# Substitutions in a minibinder against an FHA domain-containing protein

The starting design is a 69-residue, two-helix minibinder that lies across the helices of its target, an FHA domain-containing protein from a Cytophagales bacterium. All structures and outcomes here are computed predictions, plausible but untested.

Target: MYHDLYQETSRQMKNHAWEEVEIALPDGTLEEKKDWRLYWNRGWSRFHLDRQEEALADMLGALKHTQESKDRATCLTFAGIVGLALGRYEASVNYFMQSLSLEDRAMTRKHLALAYQEQGATEAAERIHQAGLKKYPKDRERLAAYGDFLLDQGRIEEALEIQGQLKGKS

Starting design: MSRRRRRLTAEERAELLERLRAYVAEKEARAAAVFDSNDDGSDPSEMIDQLVEIYGEYFSARRRLRRLR

Modelled complex:
């Protein structure tokens, strides 16, 4: 028997028992415990159950109870990703920008640019990629994301040049 | 600013589709490995961060596959 709800629901998640996590973590329990990890576990499980609006609400609940900038940035990035899945591009841009102000992660910047692409704001998306590469010009993850952006825009020869650079380095 | 634009050739499109499918499969396997390596729950913040990164890439790659079909 598990003595810790976080450990118990985390093991349920490993076993893909998403509905069991939701049953173990009713609203009253989360309000009492005020533990961002429990909100995260329920939100993640709801995401896998295709209950994406409820998953987003739980990520925002997790954010409310985070204390460290790294954890806050992680919750904001995932909220943005869920928002993209919901087609809520303006809200996702706001979540990603807040996350970047706390931690300038390549993955977050990639998804911010994707949100702008979905809104048809191609020039804004490119500026986001370029700003990241200005700070980290040799970062492979950021180069790959920019290459993908170029492919999406039909700028194939530019994308192939980036792919050539990435293949030349491990 | 925008440079020269063109469509992918049939061969380039096929290669891109193959790479994206392999990438999606790799991300699925990586997520399973993250859960296995953190089975004892020793670093929840790190596990959560890794999962968010992996699924962000998975979601992005799946989206690109859908657009190419």
């Amino acid at each position: 028997m598990y003595h810790d709800l976080y450990q118990e629901t985390s093991r349920q998640m490993k076993n893909h028992a998403w509905e069991e996590v939701e049953i173990a973590l009713p609203d009253g329990t989360l309000e009492e415990k005020k533990d961002w990890r429990l909100y995260w576990n329920r939100g993640w499980s709801r995401f896998h159950l295709d209950r994406q609006e409820e998953a987003l609400a739980d990520m925002l609940g997790a954010l409310k109870h985070t204390q460290e900038s790294k954890d806050r940035a992680t919750c904001l990035t995932f909220a943005g990703i869920v928002g993209l899945a919901l087609g809520r591009y303006e809200a996702s841009v706001n979540y990603f920008m807040q996350s970047l102000s706390l931690e300038d992660r390549a993955m977050t910047r990639k998804h911010l640019a994707l949100a702008y692409q979905e809104q048809g704001a191609t020039e804004a998306a490119e500026r986001i990629h370029q700003a990241g590469l200005k700070k980290y010009p040799k970062d492979r993850e950021r180069l790959a994301a920019y290459g993908d952006f170029l492919l999406d825009q039909g700028r194939i020869e530019e994308a192939l040049e980036i792919q050539g650079q990435l293949k030349g380095k491990s | 600013m925008s440079r020269r634009r063109r469509r992918l050739t049939a061969e380039e499109r096929a290669e891109l589709l193959e790479r994206l499918r392999a990438y999606v499969a790799e991300k699925e396997a990586r997520a399973a490995a993250v859960f296995d390596s953190n089975d004892d729950g020793s670093d929840p913040s790190e596990m959560i961060d890794q999962l968010v990164e992996i699924y962000g890439e998975y979601f992005s790659a799946r989206r690109r596959l859908r657009r190419l079909r």

The binder's second helix supplies most of the interface, setting I48, L51, V52 and Y55 against an aromatic patch formed by target W36, W40, W44 and F78. Its first helix ends near target M13 and K14, and its N-terminal loop runs beside target G154 and I156. Each design modifies the incumbent, the best design so far.

## V52I and R63Y

Problem: With V52I and R63Y, is predicted binding tighter, looser or the same?

Solution: Looser. In the second helix, I52 keeps valine's target partners, W40, T74 and F78. Y63 meets target L114 but trades a salt bridge to target E118 for a hydrogen bond. Binder S45 and D49 also lose hydrogen bonds. Either substitution could be responsible.

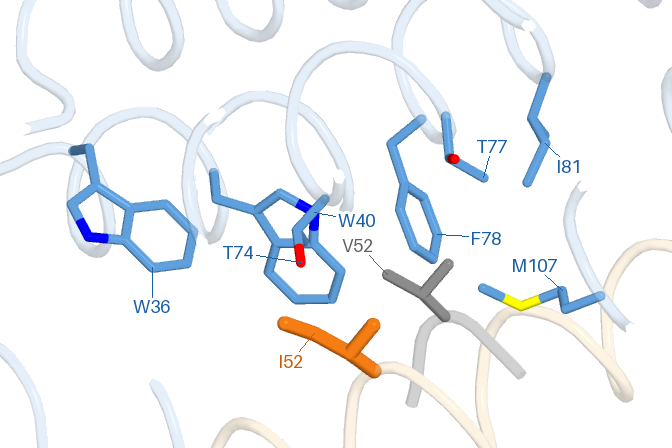
V52I beside target W40, T74 and F78, with the old side chain gray, the new one orange and target residues blue. These views use one predicted model apiece and draw its polar contacts as dashes; only those that persist from model to model count as bonds in the text.

## R6Q and E53N

Problem: Is R6Q with E53N a predicted improvement over the incumbent?

Solution: No, a large step backward. Loop residue 6 loses its backbone hydrogen bond to target G154 and salt bridge to target E157. N53 removes a repulsion with target E141 but only grazes target M107. A loosened loop is plausible, though not tested alone.

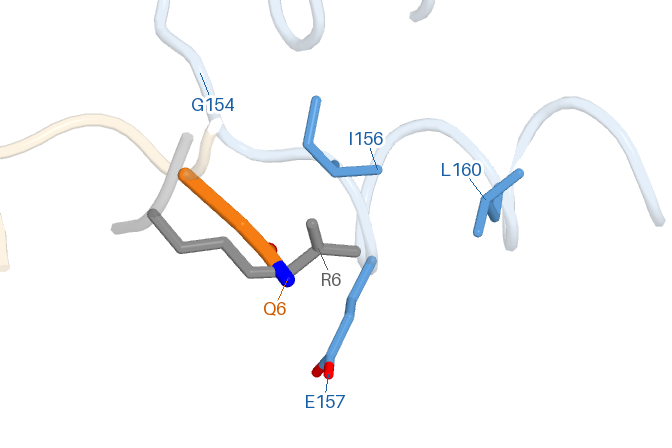
R6Q near target G154, I156 and E157.

## N38M

Problem: Should I prioritize N38M when choosing binders to make?

Solution: Yes, predicted binding rises. At the end of the first helix, asparagine has no lasting partner, whereas methionine rests against target S10, probably helped by its longer, nonpolar side chain. Binder R63 also gains target L114 and a salt bridge to target D152. N38M is carried forward.

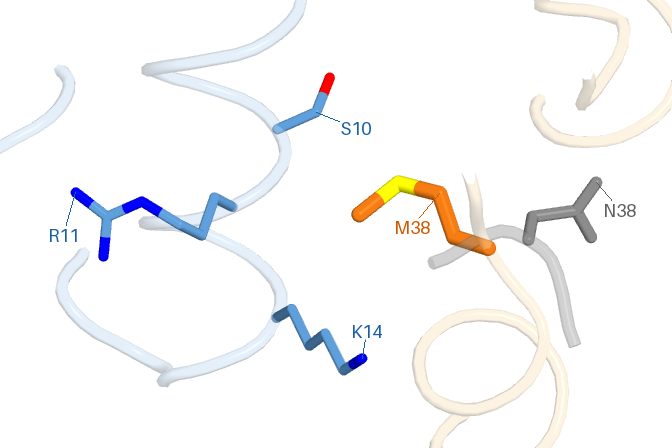
N38M with target S10, R11 and K14.

## D39P

Problem: What is the verdict on modelled binding for D39P?

Solution: Looser. In this incumbent, D39 sits in the loop between the helices without a stable target contact, and proline merely brushes target Q7. Minor gains elsewhere do not explain the decline; proline may restrict the loop unfavorably.

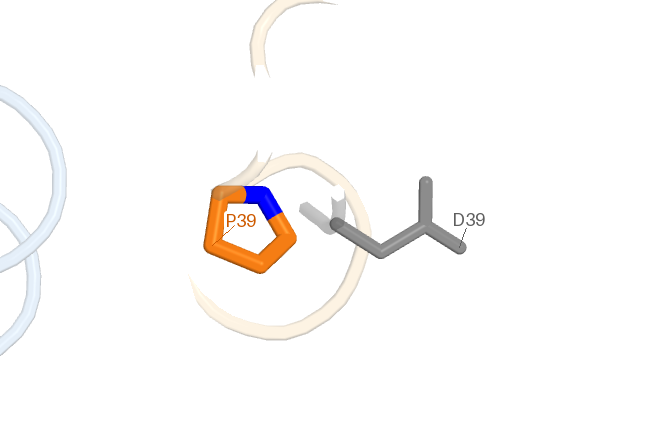
D39P, with the old binder laid onto the new pose and no target residue close enough to draw.

## F35L and E53R

Problem: Are F35L and E53R together expected to improve on the incumbent?

Solution: Yes, an improvement. In the first helix, L35 keeps target M13 but leaves target K14. R53 has little contact with target M107, yet removes a negative charge beside target E141. That relief may help, though neither substitution is isolated. Both join N38M in the incumbent.

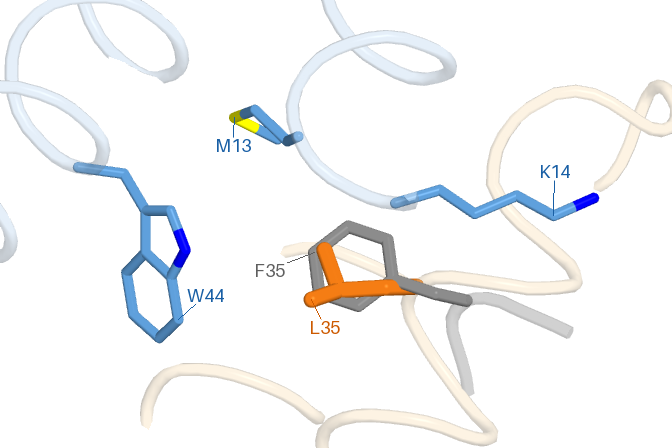
F35L beside target M13, K14 and W44.

## V52T

Problem: Does V52T deserve priority?

Solution: Not particularly; predicted binding is unchanged. Threonine, similar in size to valine but polar, retains target T74 and F78 and exchanges target W40 for M107. Binder R53 gains a salt bridge to target E141, perhaps offsetting the lost packing.

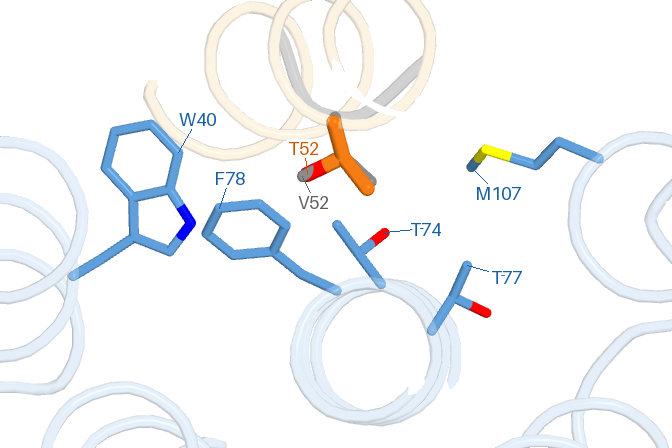
V52T among target W40, T74, F78 and M107.

## R3M and L8D

Problem: Do R3M and L8D tighten, loosen or preserve computed binding?

Solution: They loosen it greatly. In the incumbent's N-terminal loop, R3 forms a salt bridge with target E126 and L8 lies against target I156. The variant cannot be placed reliably, so its contacts are unknown. Removing that bridge and putting a charge beside isoleucine could both hurt.

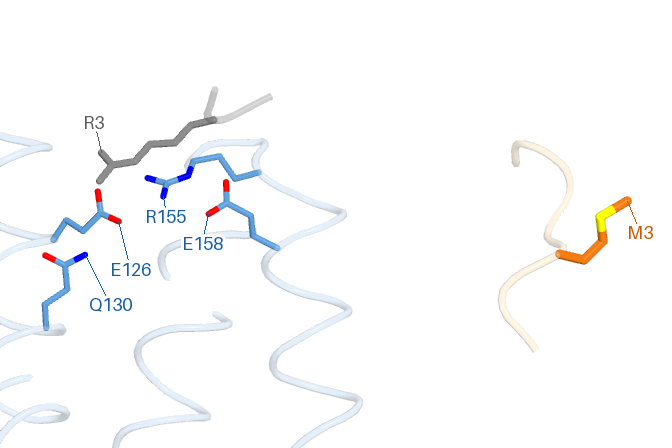
R3M, laid onto the earlier design's pose, near target E126 and R155.

## P44V

Problem: Is P44V predicted to bind better than the incumbent?

Solution: No, it is on par. At the start of the second helix, valine preserves contact with target Y6 and R37 and adds target W36. Losses elsewhere, including binder L35 against target M13, may cancel the gain.

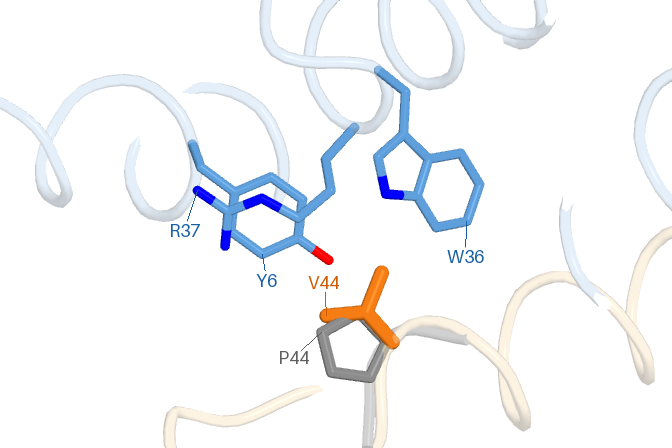
P44V against target Y6, W36 and R37.

## D39P with F35L and E53R present

Problem: Should I prioritize D39P on the current incumbent?

Solution: There is no particular reason to; expected binding holds steady. D39 now lies against target S10 and R11. Proline keeps both and adds a backbone hydrogen bond to target Q7. Its earlier cost is absent, suggesting that the effect depends on how the loop sits.

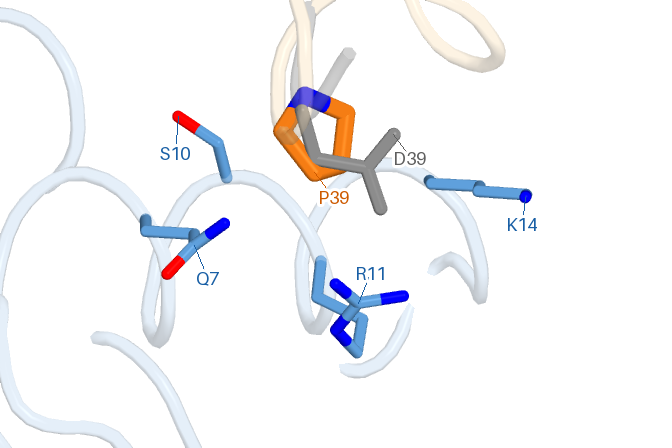
D39P beside target Q7, S10 and R11.

## D36A and E57D

Problem: How does predicted binding respond to D36A with E57D?

Solution: It stays about the same. Binder residue 36 only skims target K14 either way. The shorter D57, in the second helix, gives up target M107 but keeps both the salt bridge to target K110 and the repulsion with target E141.

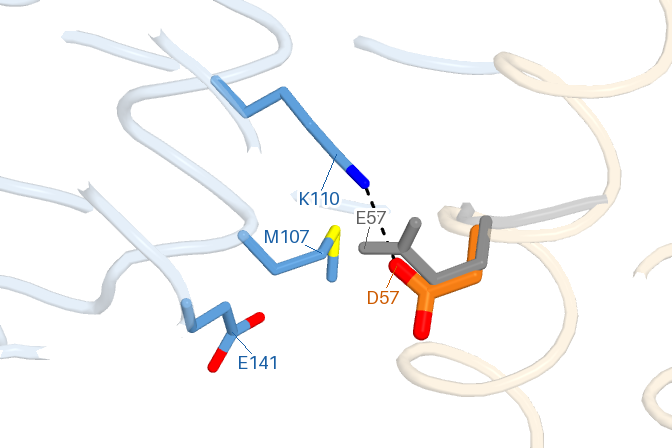
E57D near target M107, K110 and E141.

## L8F

Problem: Does L8F improve modelled binding?

Solution: No, it is level with the incumbent. Phenylalanine maintains leucine's contact with target I156 and extends to target L151. This nonpolar patch seems to accept a larger side chain without rewarding it.

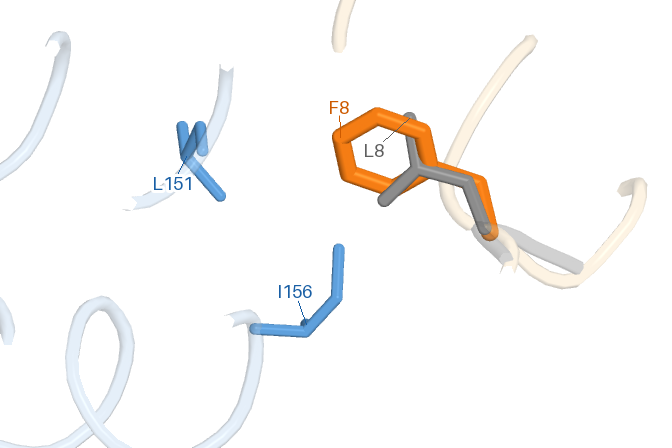
L8F against target L151 and I156.

## D39F and L51I

Problem: Is D39F with L51I worth prioritizing?

Solution: No, predicted binding falls. F39 spreads beyond target S10 and R11 to Q7 and K14, while I51 stays on target W40 and W44. Binder F59 loses target A85. The contacts give no clear cause, though isoleucine's branching near the backbone may suit the helix less well.

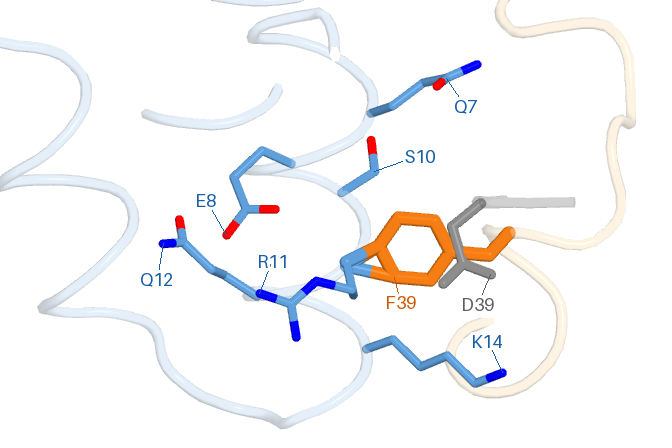
D39F alongside target Q7, S10, R11 and K14.

## P44Q and R64T

Problem: Is binding expected to be tighter, looser or the same with P44Q and R64T?

Solution: Much looser. Q44 still meets target Y6 and now hydrogen-bonds to target R37. Late in the second helix, the short, neutral T64 loses arginine's salt bridges to target D148 and D152. That is the likelier cause, although the pairing leaves it unproven.

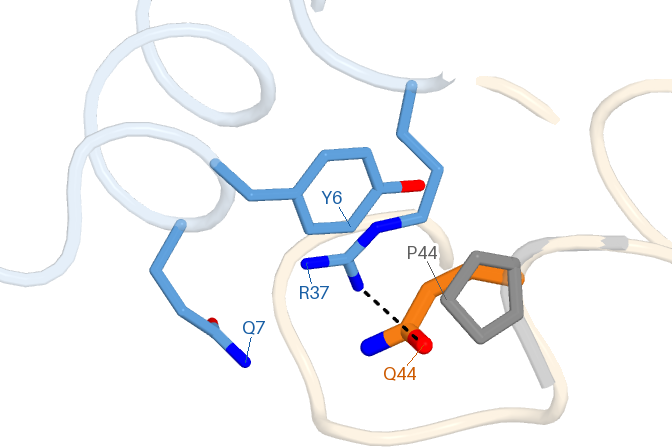
P44Q near target Y6, Q7 and R37.

## R19H and D36L

Problem: Is R19H with D36L a computed improvement?

Solution: No, it is comparable. In the first helix, H19 gives up a faint contact with target Q163, while L36 settles against target K14. Both positions appear peripheral.

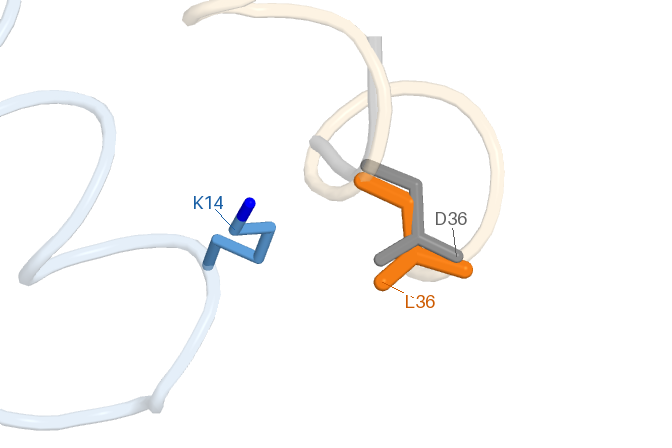
D36L beside target K14.

## D36A

Problem: Should D36A alone get priority?

Solution: Nothing argues for it; predicted binding is unchanged. Aspartate and alanine each scarcely reach target K14, suggesting that this negative charge contributes little in the incumbent.

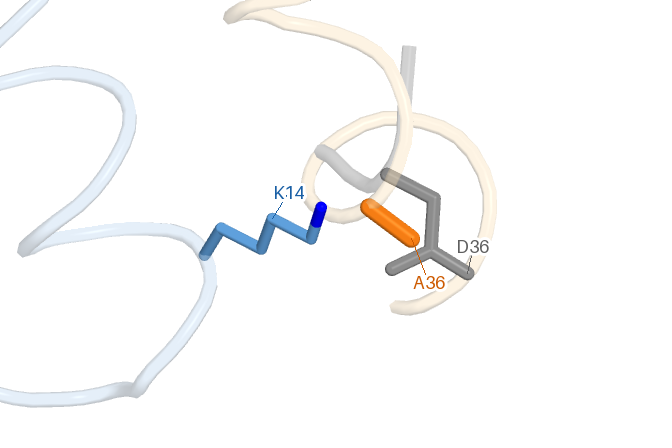
D36A near target K14.

## G56A and R67Y

Problem: What is the verdict on predicted binding for G56A with R67Y?

Solution: About the same. In the second helix, A56 keeps the backbone hydrogen bond to target H111, so a methyl group appears to fit. Near the helix's end, Y67 loses only a marginal contact with target D152.

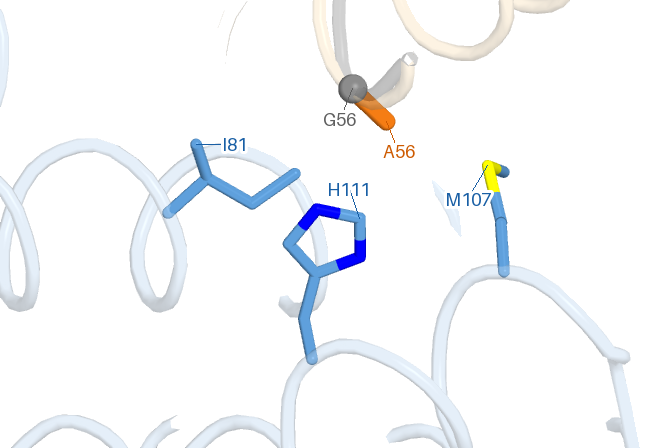
G56A among target I81, M107 and H111.

## D36Y and V52F

Problem: Is D36Y with V52F predicted to improve on the incumbent?

Solution: No, it is a major setback. No dependable bound arrangement emerges. In the incumbent, D36 hardly meets target K14, whereas V52 nestles among target W40, T74 and F78. Since position 36 tolerates alanine and leucine, crowding by F52 is the stronger suspect, though Y36 may contribute.

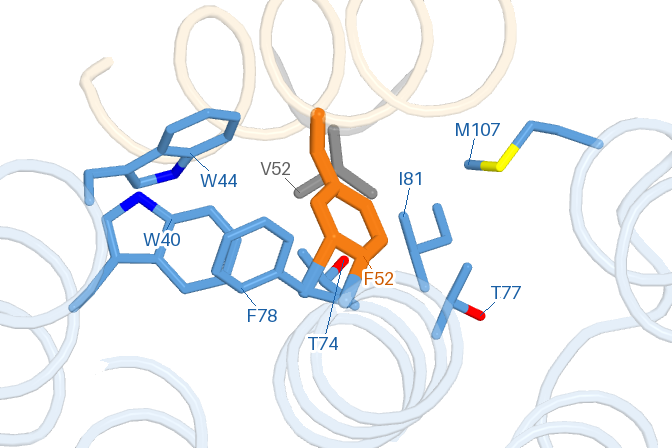
V52F with target W40, W44, T74 and F78.

## What this target wants from a binder

The best design carries F35L, N38M and E53R, and is predicted to bind far better than the start, with a confidently modelled interface.

Final design: MSRRRRRLTAEERAELLERLRAYVAEKEARAAAVLDSMDDGSDPSEMIDQLVRIYGEYFSARRRLRRLR

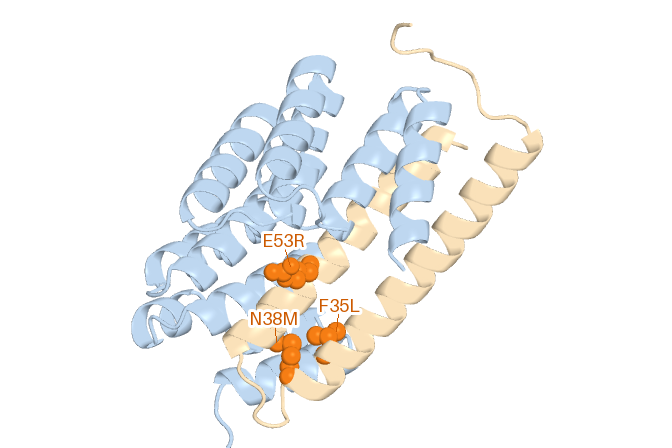
The final complex, with the target pale blue, the binder pale orange and the side chains of F35L, N38M and E53R as orange spheres.

The predictions favor a nonpolar face on the binder's second helix: I48, L51, V52 and Y55 on the aromatic patch, and F59 on target I81, L84 and A85. Position 52 appears to need a compact side chain, valine or threonine. On the first helix they favor methionine at 38, the only gain isolated to one substitution, which finally rests on target Y6, S10 and M13.

Around this core they favor complementary charges: binder D49 and an acid at 57 facing target R105 and K110, and binder R63 and R64 facing target E118, D148 and D152. Arginine is preferred to glutamate at 53, at least alongside L35. The N-terminal loop appears best served by R3, R6 and a hydrophobic residue at 8.

Judging from paired substitutions, the predictions discourage bulk at 52, an acid at 8, and removing the arginines at 3, 6, 63 or 64. Extra contacts at 8, 36, 39 or 44 bring no predicted gain in these designs.